# Tuning an antibody against a Corynebacterium Nudix protein

The starting design is an antibody Fv that sits on its target, a Nudix hydrolase domain-containing protein from Corynebacterium, mostly through its heavy chain (HC), with a little help from the light chain (LC).

Target: MSENPTSPSSTADISEIVAIVLRDTHGRVLVIRATSTPEFVLPFGSIDTTIDPARAAQLIAHEAVRAVIDMSKLRRLATYVSSAANGAPETIHAHVYVYEEEISVAHPDKEIAELAWVDPAAPDVEIAPLLKERVFPAL

Starting design: VH: EVKLVESGGGLVKPGGSLKLSCTASGIDAFYNIMSWVRQIPEKRLEWVASIRSFGKANYPDSVKGRFTISRDNVRNILYLQMSSLRSEDTALYYCARLKQKSYWGQGTLVTVSS VL: DIVMTQAAFSNPVTLGTSASISCRSTKSLKTKDDIIPLYWYLQKPGQSPQLLIYQNSNRFSGVPDRFSSSGSGTDFTLRISRVEAEDVGVYYCAQSVDSPYTFGGGTKLEIK

This is the structural model for those sequences.
């Protein structure tokens, strides 16, 4: 019997992020995939602890998918601890927000290869641990 | 253990170009804001580029339009493409994650010969 | 741009005594959440900078409690309460209130 999982060895390896749940008219959730990686993630960004997470969610929605967020319709879902996507070594602390209105998005350029609208009860693409284990079950 | 290793520095003529690389391990550039910071010997540190989630980049006016930060998320490599180099760009260039979870590489020296 | 100003040298110190290093900014560093995004780094001879203090009041993991930072507004001080030989190097302050992120010119600490 080789190794067992141990407790997290260091809190210094945690990455703080903000992520946002955006829905279409069918209740599907927008997920995005970075170039050359298999797992889909929510639109997210690393946060500087000097920025209000709700304001950060508004910013990342626009930067990632050109979504224009009305702050009055943004609701905090929870803060989750999860493994990172695509086998990255970090533990992530994700401050997750839900937008309470359907919105239009545009295809992003740069590092995003693909966007998809997925049913959170039956996703048809490979999704990151945060989505599979925390966010989708909570929706 | 986080490790950042820079490479690609060297001697270049004014007006020339150079591309620096930073190989990251123990940290994924995708989940972090990554930066390049330079240090002129015996002088202050100067931030020169940062890249955020999904490729958004920021630069100070001193290098804007001449330097481009980018990354390869599969190979976990951060790049700094430098063009229109000037003697003032001569410095040791560090790859770093800054602020409260600070990690720095050893630096790679760029010399712009006047 | 916010300019961060430090004296280039501190007075040489005797081992076991205290040292203080000052940093001044051209603009108040307080954010609306009362966070002060001021950072202190030490660069030991031949090494890369290493973080000592973040957000003016928090020691980075592994930094001894003899290092502390105080001040507000535009005037900040790093104190080293029992200087050891390993503390030799150049100390930099830095701010992340506004882009561009800027560093002080560094203050060299020397042992008598």
């Amino acid at each position: 019997m080789s190794e067992n999982p141990t407790s997290p060895s260091s809190t210094a390896d945690i990455s703080e992020i903000v992520a946002i749940v955006l829905r279409d008219t069918h209740g599907r959730v927008l997920v995005i995939r970075a170039t050359s990686t298999p797992e889909f993630v929510l639109p997210f960004g690393s946060i500087d602890t000097t920025i209000d997470p709700a304001r950060a969610a508004q910013l990342i929605a626009h930067e990632a998918v050109r979504a224009v967020i009305d702050m009055s319709k943004l609701r905090r879902l929870a803060t989750y601890v999860s493994s990172a996507a695509n086998g990255a070594p970090e533990t992530i602390h994700a401050h997750v927000y839900v937008y309470e209105e359907e919105i239009s998005v545009a295809h992003p350029d740069k590092e995003i290869a693909e966007l998809a609208w997925v049913d959170p009860a039956a996703p048809d693409v490979e999704i990151a641990p945060l989505l599979k284990e925390r966010v989708f079950p909570a929706l | 253990e986080v490790k950042l290793v820079e490479s690609g520095g060297g001697l270049v003529k004014p007006g020339g170009s150079l591309k620096l690389s930073c190989t990251a391990s123990g940290i994924d550039a995708f989940y972090n804001i990554m930066s390049w910071v330079r240090q002129i010997p015996e002088k202050r540190l100067e931030w020169v580029a940062s890249i955020r989630s999904f490729g958004k980049a920021n630069y100070p006016d001193s290098v804007k339009g001449r330097f481009t930060i980018s990354r390869d998320n599969v190979r976990n490599i951060l790049y700094l493409q430098m063009s229109s180099l000037r003697s003032e760009d001569t410095a040791l260039y560090y790859c770093a994650r800054l602020k409260q979870k600070s990690y720095w590489g050893q630096g790679t020296l760029v010399t712009v010969s006047s | 741009d916010i300019v961060m100003t430090q004296a280039a040298f501190s007075n040489p110190v005797t081992l076991g005594t205290s040292a203080s290093i000052s940093c001044r900014s051209t603009k108040s560093l307080k954010t609306k959440d009362d966070i002060i995004p001021l950072y202190w780094y030490l660069q030991k001879p031949g090494q890369s900078p290493q973080l000592l203090i973040y957000q003016n009041s928090n020691r980075f993991s592994g930094v001894p409690d003899r290092f502390s930072s105080s001040g507000s507004g535009t005037d900040f001080t790093l104190r080293i309460s029992r200087v050891e030989a390993e503390d030799v190097g150049v100390y930099y302050c830095a701010q992340s209130v506004d882009s561009p992120y800027t560093f002080g010119g560094g203050t060299k600490l020397e042992i008598k």

Numbering is sequential along each chain, and residues without HC or LC belong to the target. HC Phe30, Tyr31 and Phe54 gather around the target's Phe44, while charged HC side chains pair with Asp48, Glu63 and Glu111. The LC rests against Thr49 and Thr50.

All structures and outcomes here are computed, so real binding may differ. Each variant is built on and compared with the best design so far, the reference.

## 1. HC 31 and 54

Does mutating HC tyrosine 31 to isoleucine and HC phenylalanine 54 to threonine make a weaker binder? Yes, a far weaker one, the prediction says. HC Tyr31 normally lies against Ile17, Phe44, Ala84, Ala88 and Ile92, and HC Phe54 against Ile32, Phe44 and Ile112. With both rings gone, no reliable pose emerges, and the blame cannot be divided.

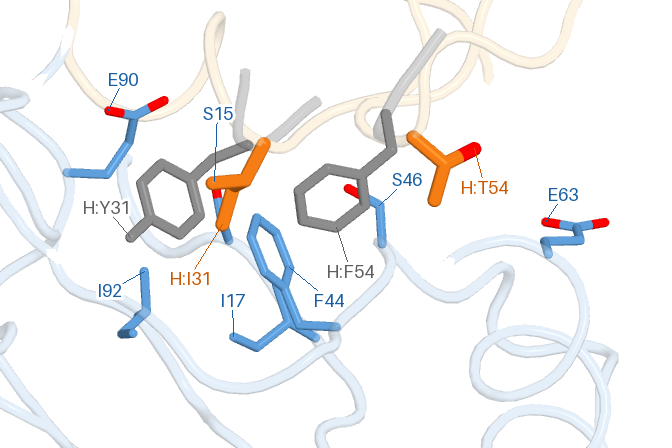
HC tyrosine 31 to isoleucine and phenylalanine 54 to threonine, overlaid on the earlier pose, with old side chains gray, new ones orange and target residues, including Ile17 and Phe44, blue. Only one of the repeated predictions is pictured each time, with dashes for its possible hydrogen bonds; some don't hold up in repeat predictions, and the text doesn't count them.

## 2. HC 31

Does HC tyrosine 31 to lysine leave binding intact? No, predicted binding is severely impaired. This mutation alone leaves the antibody without a dependable placement. A flexible, charged chain is probably a poor substitute for a ring on such a nonpolar patch.

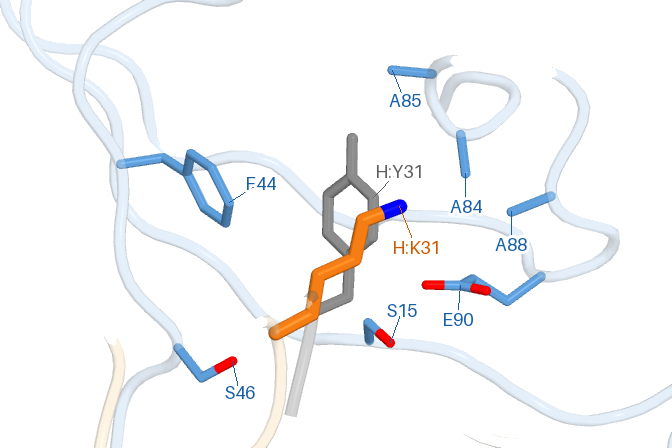
HC tyrosine 31 to lysine, near Phe44, Ala84 and Ala88.

## 3. HC 32, 54, 100 and 101

True or false: mutating HC asparagine 32 to lysine, phenylalanine 54 to lysine, glutamine 100 to leucine and lysine 101 to isoleucine loosens binding. True, and by a wide predicted margin. Besides the ring, the replaced residues supply hydrogen bonds to Glu90, Thr49 and the Ile14 backbone. The variant finds no convincing pose, and no single culprit can be named.

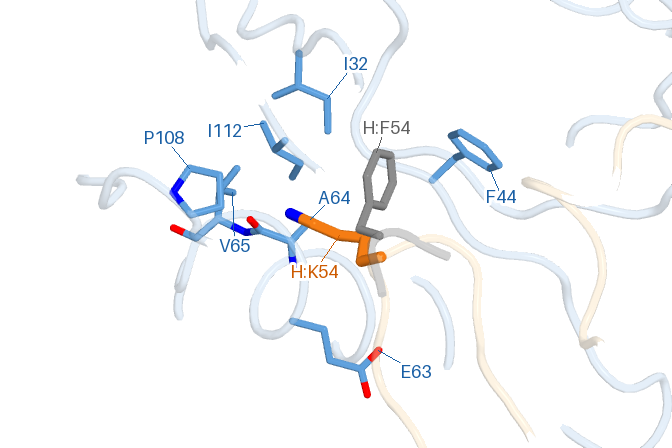
HC phenylalanine 54 to lysine, overlaid on the earlier pose beside Ile32, Phe44 and Ile112.

## 4. HC 31

What does HC tyrosine 31 to phenylalanine do to binding? Modelled binding becomes weaker. Only a hydroxyl is removed, yet the pose shifts, the hydrogen bonds to Ser46 and the Ala85 backbone vanish, and the ring touches only Phe44. The hydroxyl plausibly pins the ring in place through Ala85.

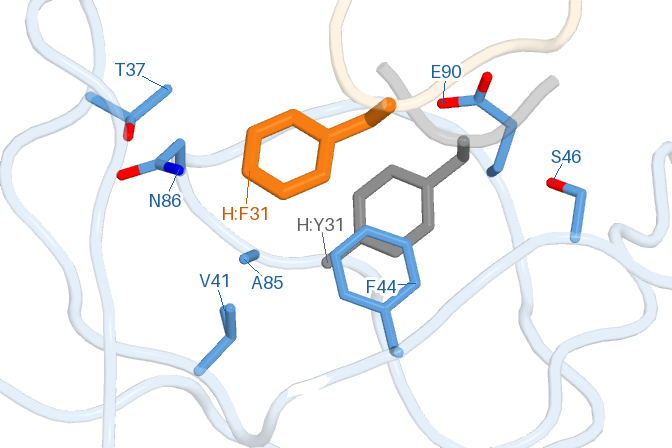
HC tyrosine 31 to phenylalanine, near Phe44, Ser46 and Ala85.

## 5. HC 30, 53 and 54

Is the binder weaker with HC phenylalanine 30 to isoleucine, serine 53 to lysine and phenylalanine 54 to methionine? Yes, it is predicted to be much weaker. The mutations remove two rings flanking Phe44 and a serine bonded to the Ser46 backbone. No trustworthy pose remains, perhaps because the replacements cannot reproduce that flat packing.

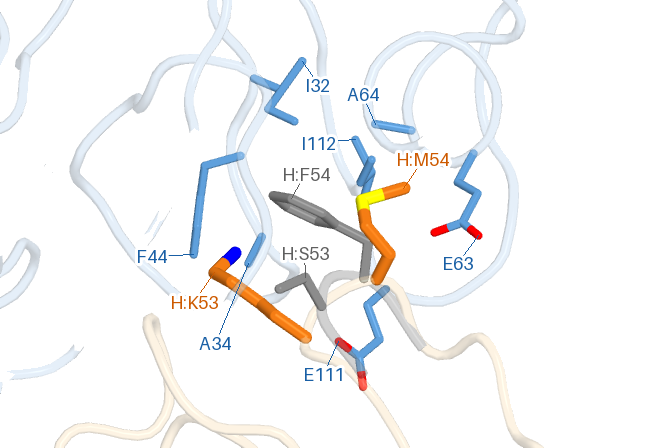
HC phenylalanine 54 to methionine and serine 53 to lysine, overlaid on the earlier pose near Ile32, Phe44 and Glu111.

## 6. HC 30, 31 and 55, LC 31

Does binding survive HC phenylalanine 30 to asparagine, tyrosine 31 to glutamate and glycine 55 to proline, plus LC threonine 31 to glycine? No, computed binding drops sharply. The pose becomes uncertain, leaving only chemistry to go on: polar groups replace nonpolar packing, and proline lacks the backbone NH that HC Gly55 can offer Glu111.

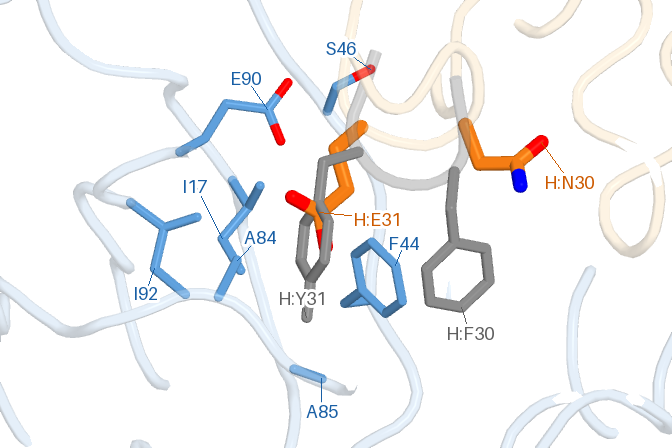
HC tyrosine 31 to glutamate and phenylalanine 30 to asparagine, near Ile17, Phe44 and Glu90.

## 7. HC 31 and LC 31

True or false: HC tyrosine 31 to tryptophan with LC threonine 31 to valine binds less tightly than the reference. True, according to the prediction. The pose shifts, and LC Val31 picks up Thr50. The tryptophan keeps Phe44 and the backbone bond to Ser46 but loses tyrosine's other contacts, suggesting that a larger ring fits less well.

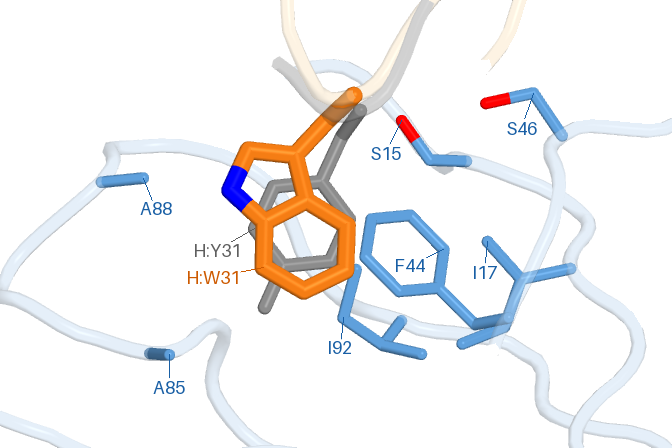
HC tyrosine 31 to tryptophan, near Ile17, Phe44 and Ala85.

## 8. HC 53 and LC 33

What follows from HC serine 53 to arginine and LC aspartate 33 to arginine? Predicted binding becomes stronger, making this the new reference. HC Arg53 trades serine's bond to the Ser46 backbone for one to the Phe44 backbone, and leans on that residue too. LC Arg33 bonds to the Thr49 backbone, where the aspartate only grazed Thr50 and Asp52.

The pose adjusts, moving HC Phe54 off Phe44 and onto Glu63 and Asp109. Added positive charge may suit this acidic surface, though neither mutation is tested alone.

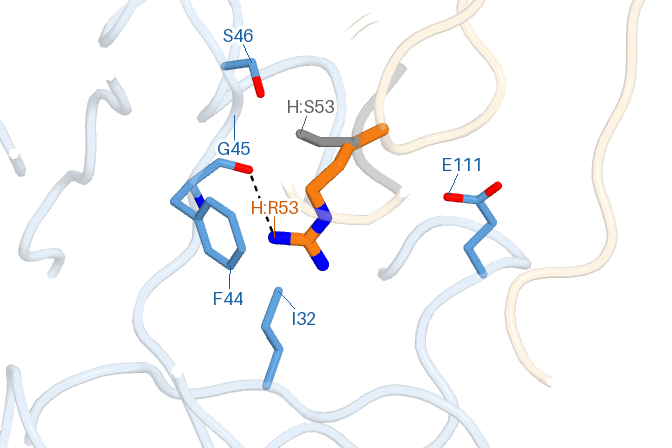
HC serine 53 to arginine, near Phe44, Ser46 and Glu111.

## 9. HC 101

Does HC lysine 101 to arginine make a weaker binder? Not weaker; it is predicted to be stronger, and the mutation stays. In the current pose, the lysine bonds to the Ala12 backbone. Arginine keeps that bond, adds a salt bridge to Asp13 and rests on Ile14, although LC Tyr101 lets go of Asp48. Its broad guanidinium group probably serves several partners more easily.

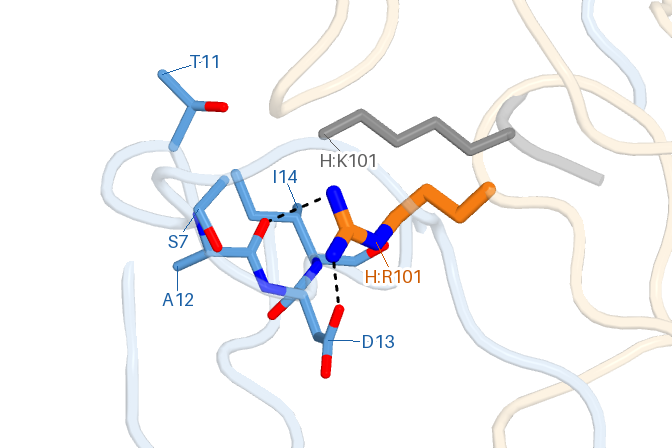
HC lysine 101 to arginine, beside Ala12, Asp13 and Ile14.

## 10. HC 28, 55 and 100

Do HC aspartate 28 to serine, glycine 55 to phenylalanine and glutamine 100 to tyrosine leave binding intact? Yes, and modelled binding improves, so all three carry forward. HC Ser28 removes a negative charge near Glu90 and adds a side-chain hydrogen bond to it. HC Phe55 gives up glycine's bond to Glu111 but covers Leu59, Ile60 and Glu63 on a helix. HC Tyr100 settles on Thr49, which the glutamine only brushed.

Together, these seem to outweigh the loss of the salt bridge between HC Arg52 and Glu63.

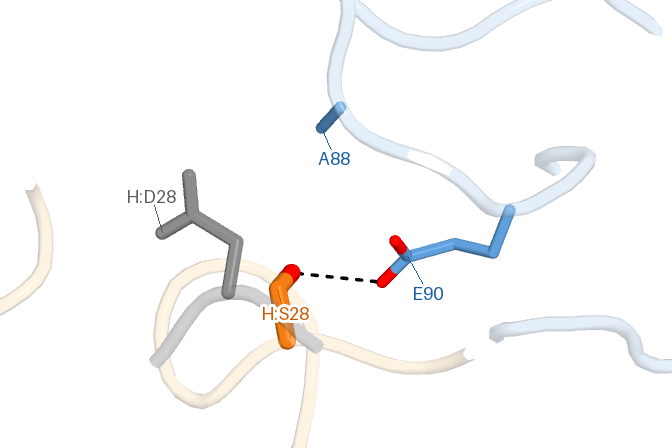
HC aspartate 28 to serine, beside Ala88 and Glu90.

## 11. HC 54 and LC 58

True or false: HC phenylalanine 54 to leucine with LC asparagine 58 to lysine loosens binding. True, as modelled. Leucine holds Glu63, Ala64 and Ile112 but misses Asp109, and neighboring HC Phe55 slips off Leu59 and Ile60. LC 58 makes no lasting contact either way, so the leucine is the likelier cause.

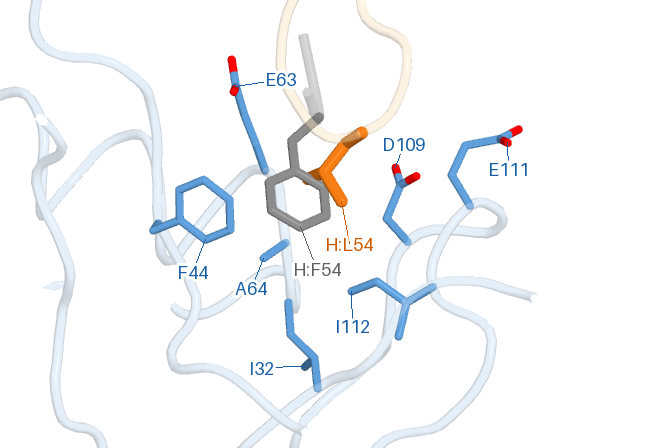
HC phenylalanine 54 to leucine, near Glu63, Asp109 and Ile112.

## 12. HC 31 and 99

What is the consequence of HC tyrosine 31 to phenylalanine with HC lysine 99 to arginine? Predicted binding becomes far weaker. The arginine preserves the salt bridge to Asp48, but the pose shifts and the ring loses Ile17, Ala84, Glu90, Ile92 and its bond to Ala85. That echoes variant 4, although the arginine may add to the damage.

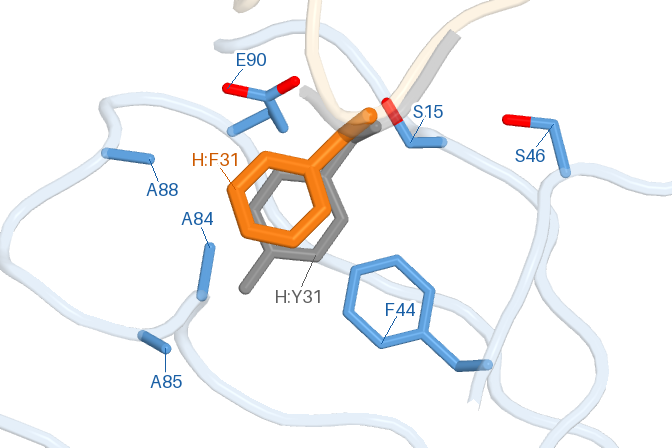
HC tyrosine 31 to phenylalanine, near Phe44, Ala85 and Ala88.

## 13. HC 33 and 54

Do HC isoleucine 33 to glutamine and phenylalanine 54 to arginine weaken the binder? Yes, greatly, in the prediction. In the reference, HC Ile33 touches Ser46 and HC Phe54 lies among Glu63, Ala64, Asp109 and Ile112. The variant has no reliable pose, so nearby acids apparently do not guarantee a home for arginine.

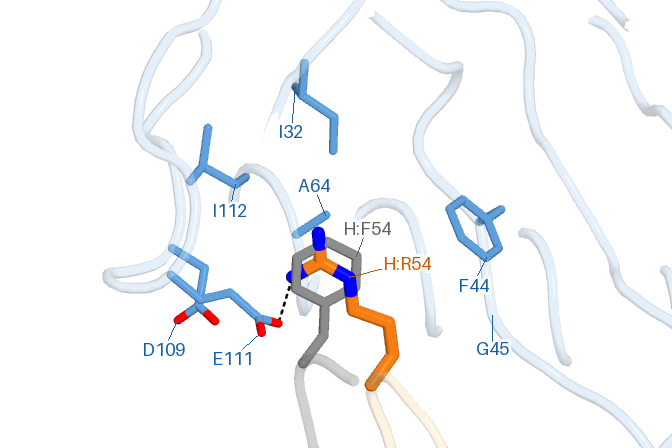
HC phenylalanine 54 to arginine, near Asp109, Glu111 and Ile112.

## 14. LC 30

Does LC lysine 30 to leucine leave binding intact? Yes, computed binding is essentially untouched, and the reference stays. Neither residue holds a steady contact. Elsewhere, HC Arg52 and Arg53 gain salt bridges while HC Phe55 leaves its helix, changes this mutation does not readily explain.

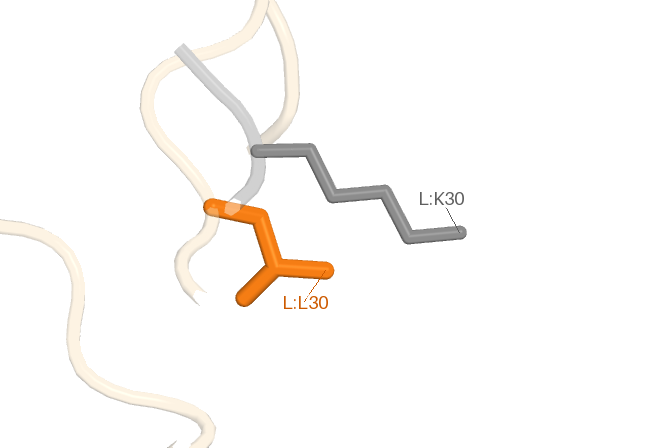
LC lysine 30 to leucine, with no target residue close enough to draw.

## 15. HC 26, 27 and 54

True or false: HC glycine 26 to arginine, isoleucine 27 to valine and phenylalanine 54 to isoleucine reduce binding. True, with a large predicted drop. HC Arg26 only skims the target, as glycine did, and the shorter HC Val27 loses its firm contact with Asp13. HC Ile54 keeps Glu63 and Ala64 but misses Asp109 and Ile112. Thinner packing at both sites may be responsible.

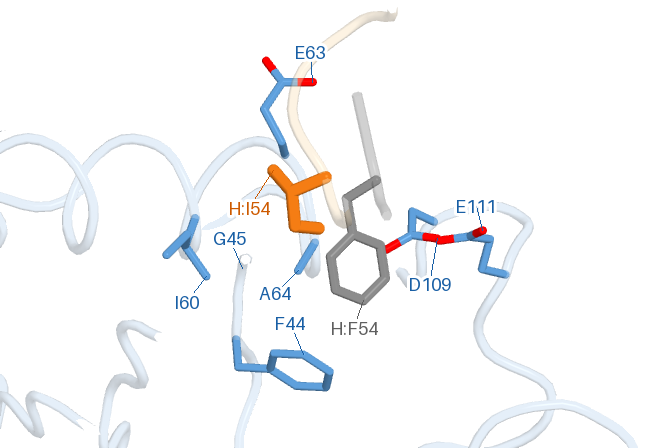
HC phenylalanine 54 to isoleucine, near Glu63, Ala64 and Asp109.

## 16. HC 99 and 102, LC 31 and 37

What comes of HC lysine 99 to serine and serine 102 to glycine, with LC threonine 31 to asparagine and proline 37 to valine? Predicted binding strengthens, and all four join the reference. Both LC positions, without steady contacts in the previous reference, now engage Thr50: LC Asn31 bonds to its backbone and LC Val37 presses against it. HC Tyr100 also gains a hydrogen bond to Glu16.

HC 102 stays clear of the target, and HC Ser99 abandons the salt bridge to Asp48, which appears dispensable in this combination.

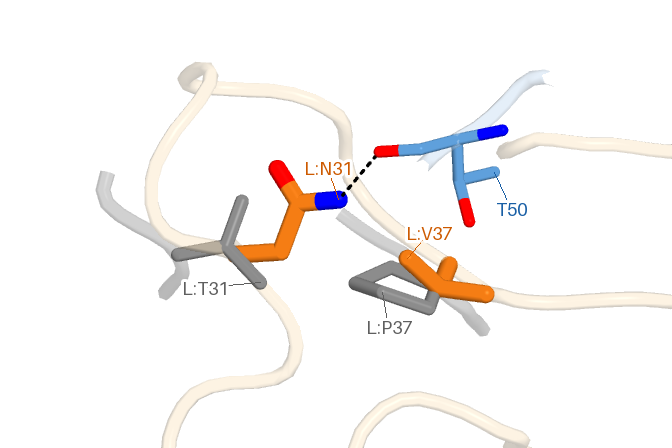
LC proline 37 to valine and threonine 31 to asparagine, beside Thr50.

## 17. HC 54

Does HC phenylalanine 54 to isoleucine, on its own, make a weaker binder? Yes, the prediction is weaker. Isoleucine gains a backbone bond to Glu111 but again loses Asp109 and Ile112. Being hydrophobic seems insufficient here without the ring's reach.

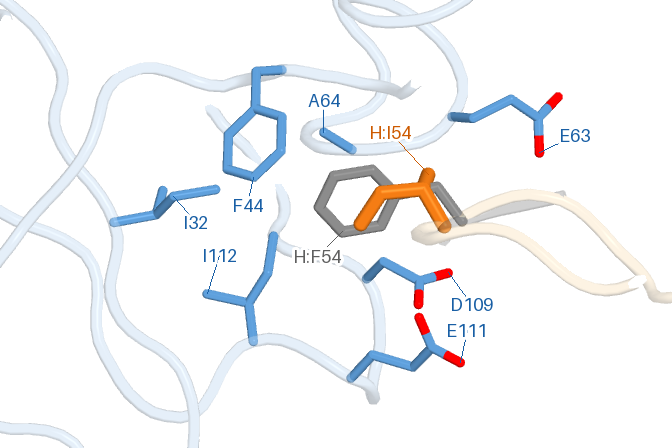
HC phenylalanine 54 to isoleucine, near Asp109, Glu111 and Ile112.

## What the target wants

The best design is variant 16, which combines the mutations from variants 8, 9, 10 and 16. It has a confidently modelled interface and is predicted to bind far better than the start.

Final design: VH: EVKLVESGGGLVKPGGSLKLSCTASGISAFYNIMSWVRQIPEKRLEWVASIRRFFKANYPDSVKGRFTISRDNVRNILYLQMSSLRSEDTALYYCARLSYRGYWGQGTLVTVSS VL: DIVMTQAAFSNPVTLGTSASISCRSTKSLKNKRDIIVLYWYLQKPGQSPQLLIYQNSNRFSGVPDRFSSSGSGTDFTLRISRVEAEDVGVYYCAQSVDSPYTFGGGTKLEIK

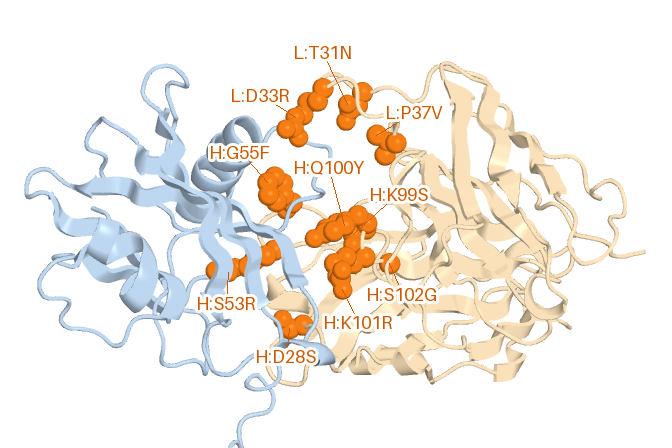
The final complex, with the target pale blue, the binder pale orange and side chains that differ from the start as orange spheres.

The predictions favor an aromatic core. HC 31 wants tyrosine, with its ring against Ile17, Phe44 and Ile92 and its hydroxyl available to the Ala85 backbone. HC 54 wants phenylalanine, spanning Glu63, Ala64, Asp109 and Ile112. Every variant replacing either one fares worse. HC Phe30 on Phe44 and HC Phe55 on the Leu59 helix extend the core, though neither is tested alone.

Around it, the predictions favor arginine at HC 101, facing Asp13. With evidence only from combinations, they also favor arginine at HC 53 and LC 33, serine at HC 28 beside Glu90, tyrosine at HC 100, and LC Asn31 and Val37 around Thr50.

What they discourage is swapping the core rings for aliphatic or charged side chains, or treating phenylalanine as a stand-in for tyrosine. Salt bridges look more negotiable, since those to Glu63 and Asp48 both disappear in improved designs.